# Side-chain swaps in a nanobody against a kinase association domain

The target is the calcium/calmodulin-dependent protein kinase II association domain from Pseudomonadota.

Target sequence: MKRNLAERAQQLQGPRYRGARSTLVNWTEAVAAGQIEGILKLYAPDAVLVPTLSNEIVFSEDDRRRYFEFFLSDGVPSCEIKRDEVRIDQQNSTVLIGGIYCFVFPRKSGVEKVPARFLFTFEEFGTRWLITGHHSSRCV

Starting nanobody, numbered sequentially rather than by an antibody scheme: QVQLVESGGGLVQPRGSLRLSCAASGFDLSDYTVSWYRQAPGKEREMVSTISVIIDSTNYSDSVKGRFTISRDNAKNTVYLHMNSLKPEDTAVYYCNARDYRSNPWGQGTQVTVSS

Predicted structure:
Amino acid sequence: MKRNLAERAQQLQGPRYRGARSTLVNWTEAVAAGQIEGILKLYAPDAVLVPTLSNEIVFSEDDRRRYFEFFLSDGVPSCEIKRDEVRIDQQNSTVLIGGIYCFVFPRKSGVEKVPARFLFTFEEFGTRWLITGHHSSRCV
Amino acid sequence: QVQLVESGGGLVQPRGSLRLSCAASGFDLSDYTVSWYRQAPGKEREMVSTISVIIDSTNYSDSVKGRFTISRDNAKNTVYLHMNSLKPEDTAVYYCNARDYRSNPWGQGTQVTVSS
């Protein structure tokens, strides 16, 4: 392994991590607000989405729009990050965050929780960090 | 090849019951919102019931509420319509429809006839 724990701790305090983490947090907030445009703005134009609710790869903005419209069509969930791990590639200015989030859907008598595994990649575009890859699958 | 196959239709007496099945092949029905529609002779196709993706939220037309129940069995890749207290007005061809963000396949339909 080329990185040691001290270098990793420093990277987790740096602007790459903060930028990618901010975009991830903004993503969870946009989902919880049901804001389709707010979600779409966080993806790079050529981002690749491999989502839970499709056997297809989603990589155009129009298809991402249709996907999230479909995903949110039966209620707007909150999204809670349960745990995650981060990989930072400083040389190529790329951040990967993988983990477990939980979607909490309102129901007539309480809530329904849908835990899922995620993997996001982020890259810096000018002053913004955008999602360039996103995989999501339900937990077993 | 994406296919939906309905079954379980037939002739039934008023106040009787039937269970319709919609079995999917070539795709995972758990990723789809599934609806039953029906079309009586000379009438437009109308929605009967829907079971949504993710949390299986259900919706029913007013004409069938309390009498029909939609359910999903992901292990069998099948959606059911339990029809109770059937009336002659329920006579129609019943169609299964699945929808995700890109596709909207339909079944061929199954005939339900409620004798008077």

All structures and outcomes below are predicted by a structural model, and although plausible, none has been checked by experiment.

## 1. I55->T, D100->S and Y101->W

The first mutant combines I55->T in the binder's CDR2 with D100->S and Y101->W in CDR3, and computed binding goes up. Like the tyrosine before it, W101 lies against target S54, V58, D63, R66, Y67 and F70, but it adds a hydrogen bond to S54. A broad ring with an NH donor plausibly suits this mix of aromatic and polar neighbours.

Binder S100 only grazes target F70, against which the aspartate rested. T55 stays on target F105 and trades R107 and E112 for V114, while binder D28 and D31 gain hydrogen bonds to target N55. No single swap can take the credit. All three are carried forward in the template, the best design so far, on which the next mutant is built.

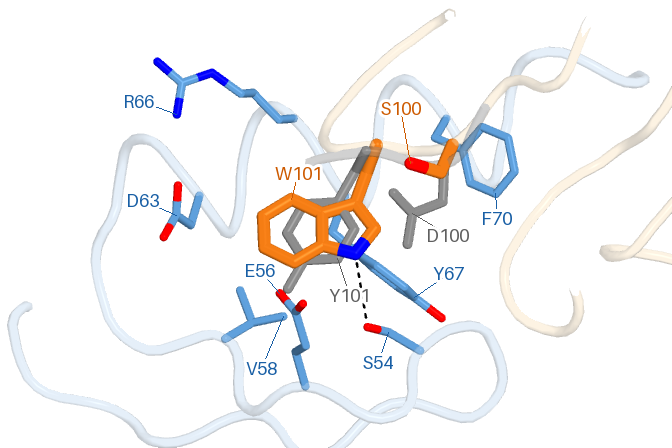
Y101->W and D100->S near target S54, V58, D63, R66, Y67 and F70, with old side chains in gray, new ones in orange and target residues in blue. The close-ups each come from a single predicted structure, whose polar contacts are dashed; the description keeps to bonds found in a majority of the models.

## 2. S52->G

The CDR2 swap S52->G leaves computed binding about level. Glycine has no hydroxyl, so the hydrogen bond to target D74 disappears, and binder D31 also loses its bonds to target N55. In exchange, binder V53 reaches target L53, I54 reaches target V114, and T55 bonds to target R107. These gains may offset the losses. The template keeps S52.

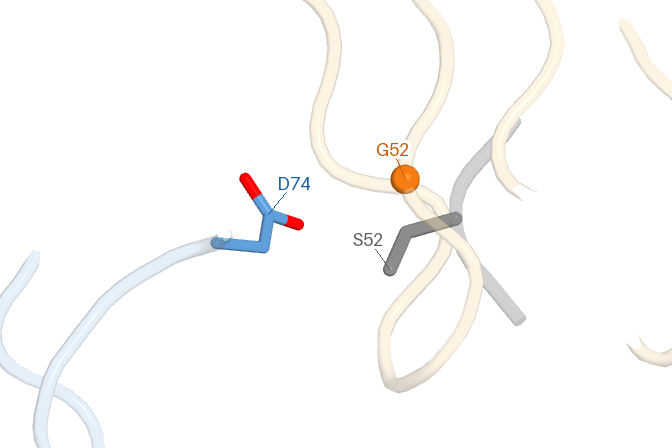
S52->G beside target D74.

## 3. D28->Y, T33->P and R99->F

With D28->Y and T33->P in CDR1 and R99->F in CDR3, the modelled interface deteriorates sharply. In the template, D28 hydrogen-bonds to target N55, T33 skims target F70, and R99 rests on F70 while bonding to target S73.

The mutant cannot be placed reliably on the target, so its contacts are unknown. Phenylalanine cannot replace arginine's side-chain hydrogen bond, and proline may distort the backbone, but these possible causes cannot be separated. None of the swaps is kept.

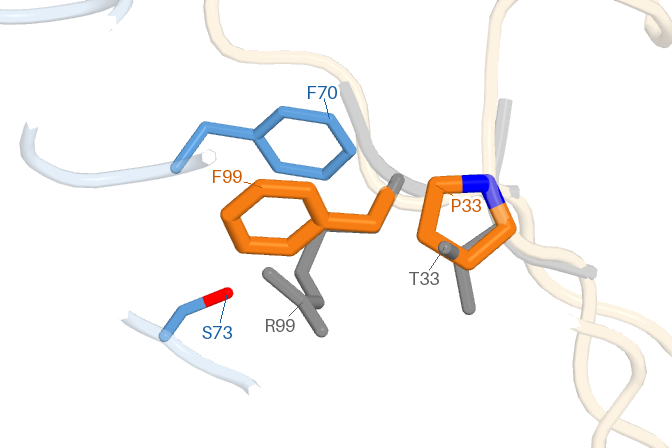
R99->F and T33->P near target F70 and S73, with the mutant laid onto the template's pose.

## 4. S100->D and W101->I

Together, S100->D and W101->I in CDR3 are predicted to destabilize the complex severely. The model finds no dependable binding arrangement for this mutant. Binder S100 has little contact to lose, and aspartate was already accommodated there in the starting design. Suspicion therefore falls on I101, which is probably too small to span the target surface from V58 to F70 and has no side-chain donor for target S54. The template is unchanged.

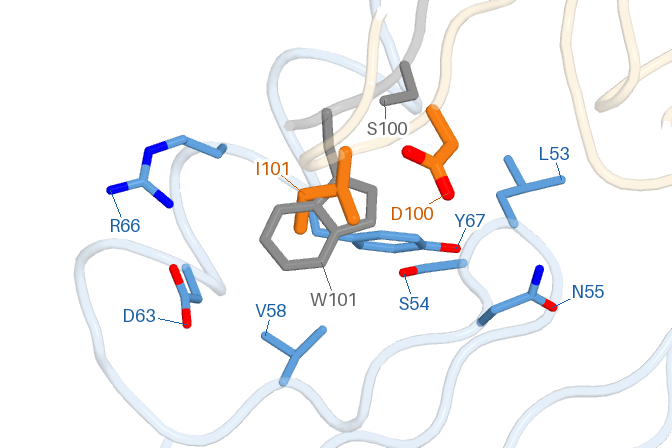
W101->I and S100->D with target S54, V58, D63, R66 and Y67.

## 5. D31->E

Lengthening a CDR1 side chain through D31->E is expected to help. Both acids sit against target S54 and N55 and hydrogen-bond to the backbone and side chain of N55, so the contacts do not explain the gain. The extra methylene might allow the same bonds with less strain. E31 enters the template.

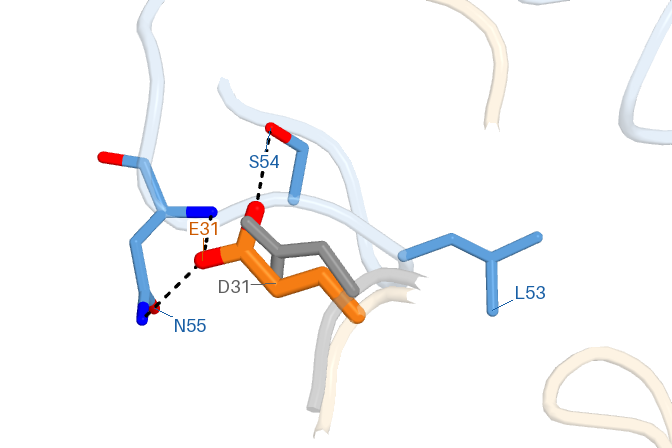
D31->E alongside target L53, S54 and N55.

## 6. T55->Y

The CDR2 mutant T55->Y is inferior by the score. In the current template, threonine touches target F105 and hydrogen-bonds to E112. Tyrosine spreads over target F105, R107, E112 and V114 and bonds to R107 instead.

Its neighbours fare less well: binder I54 leaves target F70 and F71, binder D56 loses its salt bridge to target R138, and binder K65 approaches the similarly charged target K108. The large ring appears to win local contact by displacing the rest of the loop. T55 stays.

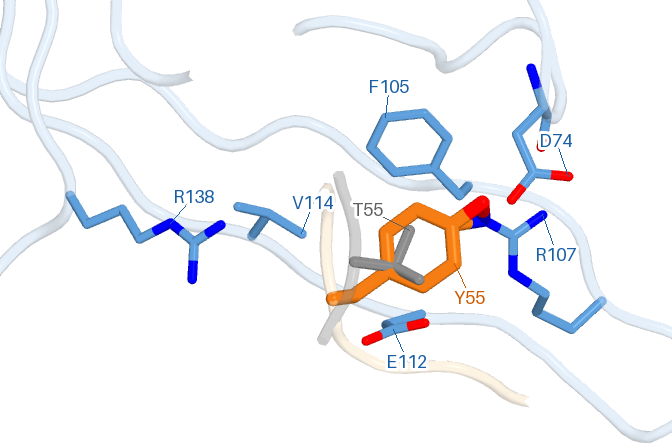
T55->Y among target F105, R107, E112, V114 and R138.

## 7. R102->E

When R102->E reverses a charge in CDR3, computed binding goes down. Arginine lies against target E56 and forms a salt bridge with it, whereas glutamate makes only marginal contact with target S54 and E56. The likely cost is the exchange of an attractive pair for two acids near each other. The template retains R102.

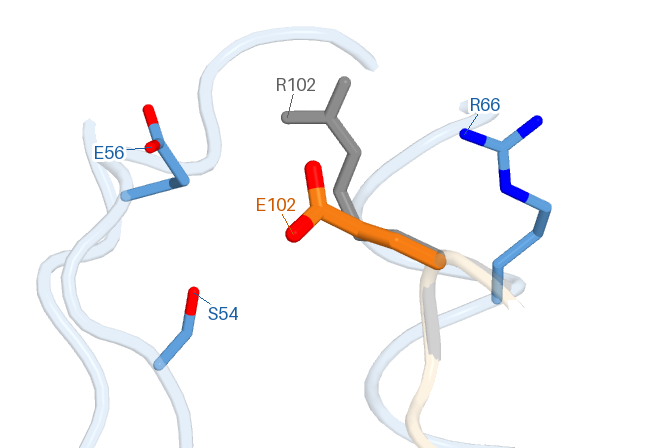
R102->E near target S54, E56 and R66.

## 8. S52->W and I54->V

Pairing S52->W with I54->V in CDR2 is expected to hurt. W52 still hydrogen-bonds to target D74 and now also presses against it. V54 keeps target L53, F105 and the backbone bond to R138, and adds V114, but gives up F70 and F71.

Elsewhere, binder T55 leaves target F105, binder R99 leaves target F70, and the salt bridge from binder D56 to target R138 breaks. Poorer coverage of the target's phenylalanines may explain the result, though either swap could be responsible. Neither is adopted.

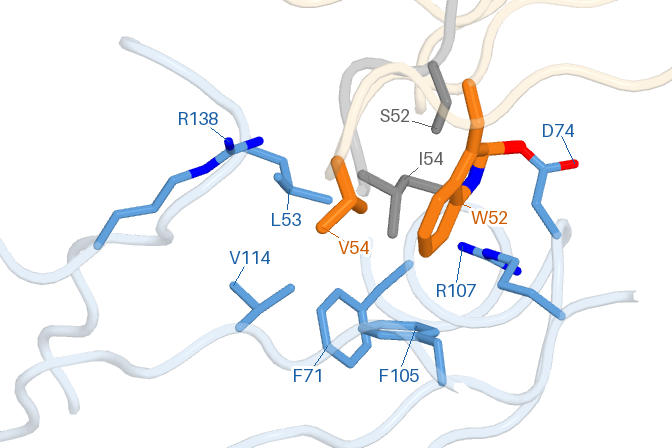
I54->V and S52->W with target L53, F71, D74, F105, V114 and R138.

## 9. I54->V

With I54->V alone, the modelled interface deteriorates. Valine, one carbon smaller than isoleucine, holds on to target L53, F71 and F105 and preserves the backbone bond to R138. It picks up target D74 but no longer reaches F70, and binder K65 moves close to the positive target K108.

This swap is thus unfavorable even without W52, suggesting that the hydrophobic patch needs the full reach of isoleucine. I54 remains in the template.

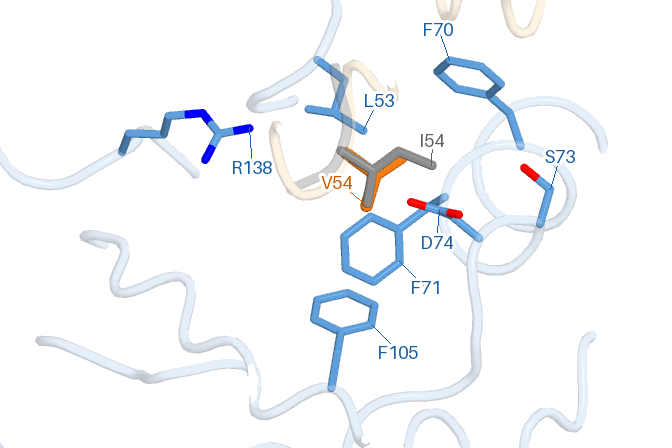
I54->V amid target L53, F70, F71, D74 and F105.

## 10. E31->I and R102->K

This mutant carries E31->I in CDR1 and R102->K in CDR3, and computed binding goes up substantially. I31 gives up glutamate's hydrogen bonds to target N55, yet remains against S54 and N55 and adds contact with target L53. Binder V53 also settles onto that leucine. K102 preserves the contact and salt bridge with target E56.

One reading is that covering a nonpolar side chain is worth more here than hydrogen bonds for which water competes. Neither swap is tested alone, however, so lysine may share the credit. Both join the template.

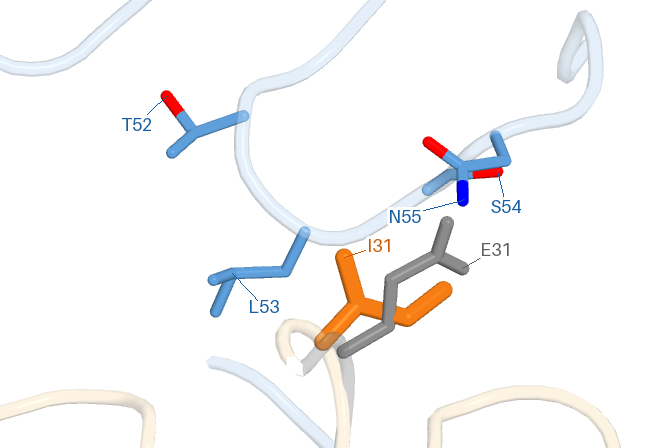
E31->I next to target T52, L53, S54 and N55.

## 11. I31->V and I54->L

The swaps I31->V in CDR1 and I54->L in CDR2 are predicted to destabilize the complex. V31 retains target L53 but falls short of S54 and N55. L54 keeps target L53, F71 and F105 while losing F70 and D74, and binder D56 no longer pairs with target R138.

Both positions remain hydrophobic, so length and branching seem to matter, although the blame cannot be divided. The template keeps both isoleucines.

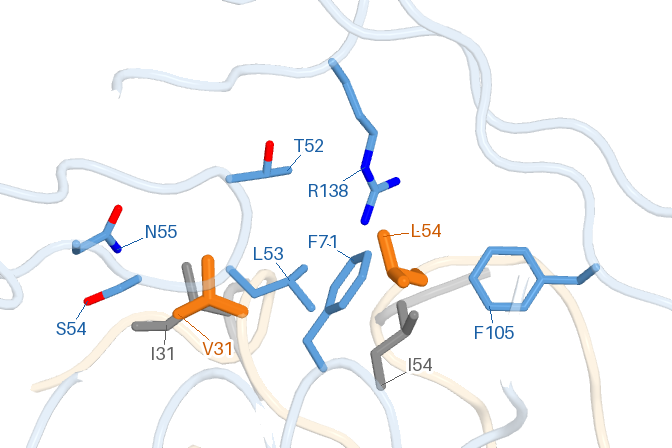
I54->L and I31->V with target L53, S54, N55, F71, F105 and R138.

## 12. S57->A

By the score, S57->A in CDR2 is roughly equivalent to the template. Serine only brushes target D74, R107 and E112, and alanine is similarly peripheral to R107 and E112. The hydroxyl apparently contributes little at this edge of the interface. The swap is not carried forward.

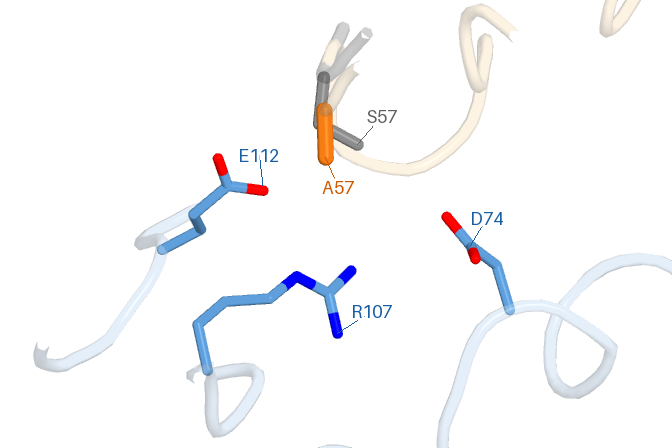
S57->A near target D74, R107 and E112.

## 13. T33->W, V53->Q and W101->T

Changing all three loops with T33->W, V53->Q and W101->T sends computed binding far down. No trustworthy complex emerges, leaving only the old contacts as a guide. Threonine is unlikely to fill the broad site of binder W101. Glutamine brings a polar amide to where binder V53 meets target L53 and F70, and tryptophan may be too bulky where binder T33 sits at the fringe of F70. Any of these could contribute, and all are discarded.

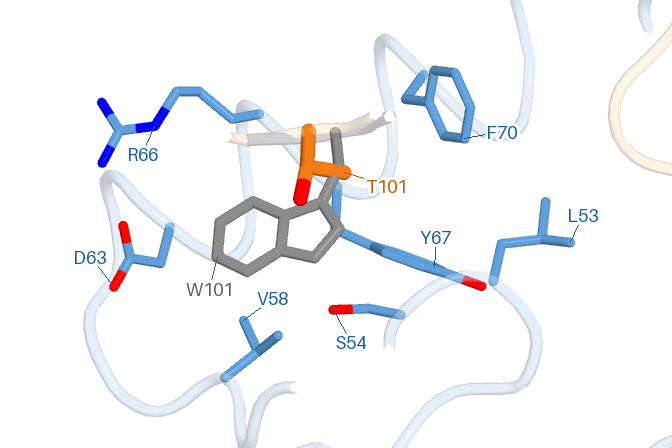
W101->T facing target S54, V58, D63, R66, Y67 and F70.

## 14. S52->A, V53->R and R99->G

A mutant with S52->A and V53->R in CDR2 and R99->G in CDR3 is far inferior by the score. Its position on the target is too uncertain for contacts to be assigned. Alanine lacks the hydroxyl for target D74, although glycine lost that bond at no clear cost.

The other swaps are therefore likelier causes. Arginine puts a long, charged chain beside nonpolar target L53 and F70, and G99 removes a side chain from the position that engages target F70 and S73. The template stands.

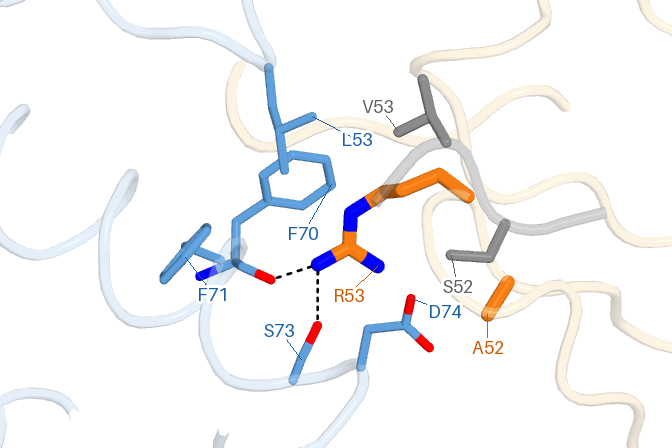
V53->R and S52->A beside target L53, F70, F71, S73 and D74.

## 15. T55->E

Introducing an acid into CDR2 with T55->E is expected to hurt. In this template, threonine hydrogen-bonds to target D74 and lies against F105 and E112. Glutamate forms a salt bridge with target R138 and touches E112 and V114, but loses D74 and F105. Next door, binder I54 comes away from target L53, F70 and D74.

As with tyrosine, a longer side chain seems to gain its own interaction at the expense of I54. T55 is retained.

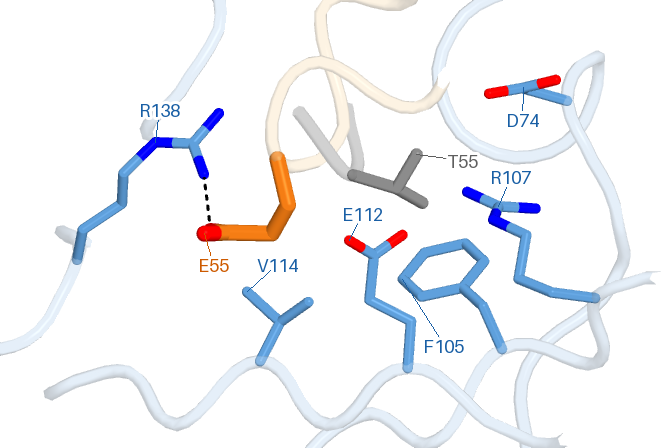
T55->E among target D74, F105, E112, V114 and R138.

## The final design and what the target favors

The best design overall is mutant 10, which differs from the start by D31->I, I55->T, D100->S, Y101->W and R102->K. It is far superior to the starting nanobody by the score, and its interface is predicted with confidence.

Final sequence: QVQLVESGGGLVQPRGSLRLSCAASGFDLSIYTVSWYRQAPGKEREMVSTISVITDSTNYSDSVKGRFTISRDNAKNTVYLHMNSLKPEDTAVYYCNARSWKSNPWGQGTQVTVSS

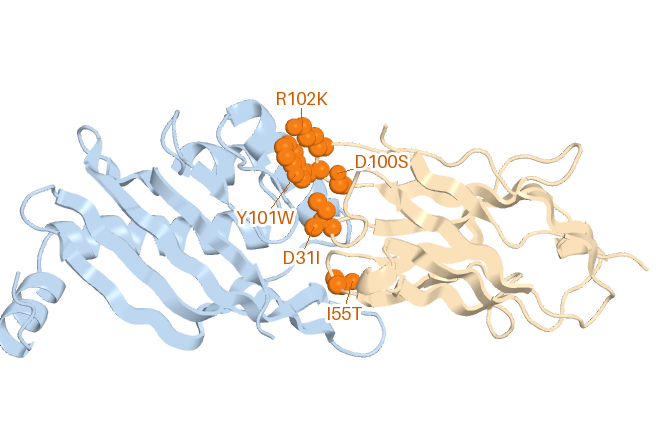
The whole final complex, with the target in pale blue, the binder in pale orange and side chains that differ from the start as orange spheres.

The predictions favor close nonpolar coverage of target L53, F70, F71 and F105. Binder I31, V53 and I54 converge on L53, and I54 also spans the phenylalanines, where valine does less well. Position 101 appears to need a large aromatic ring, with tryptophan covering target V58, Y67 and F70 and bonding to S54.

Around this core, the model prefers a compact threonine at binder position 55 and a positive side chain at 102, opposite target E56. Further polar contacts link binder D28, S52, D56 and R99 to target N55, D74, R138 and S73, respectively, although position 52 tolerates glycine and the peripheral position 57 tolerates alanine.

The predictions argue against an acid at 102 and against tyrosine or glutamate at 55. Less directly, from combined swaps, they also disfavor smaller nonaromatic residues at 101, long polar ones at 53 and the loss of R99. A new hydrogen bond or salt bridge is not expected to pay if it draws binder I54 off the target's hydrophobic patch.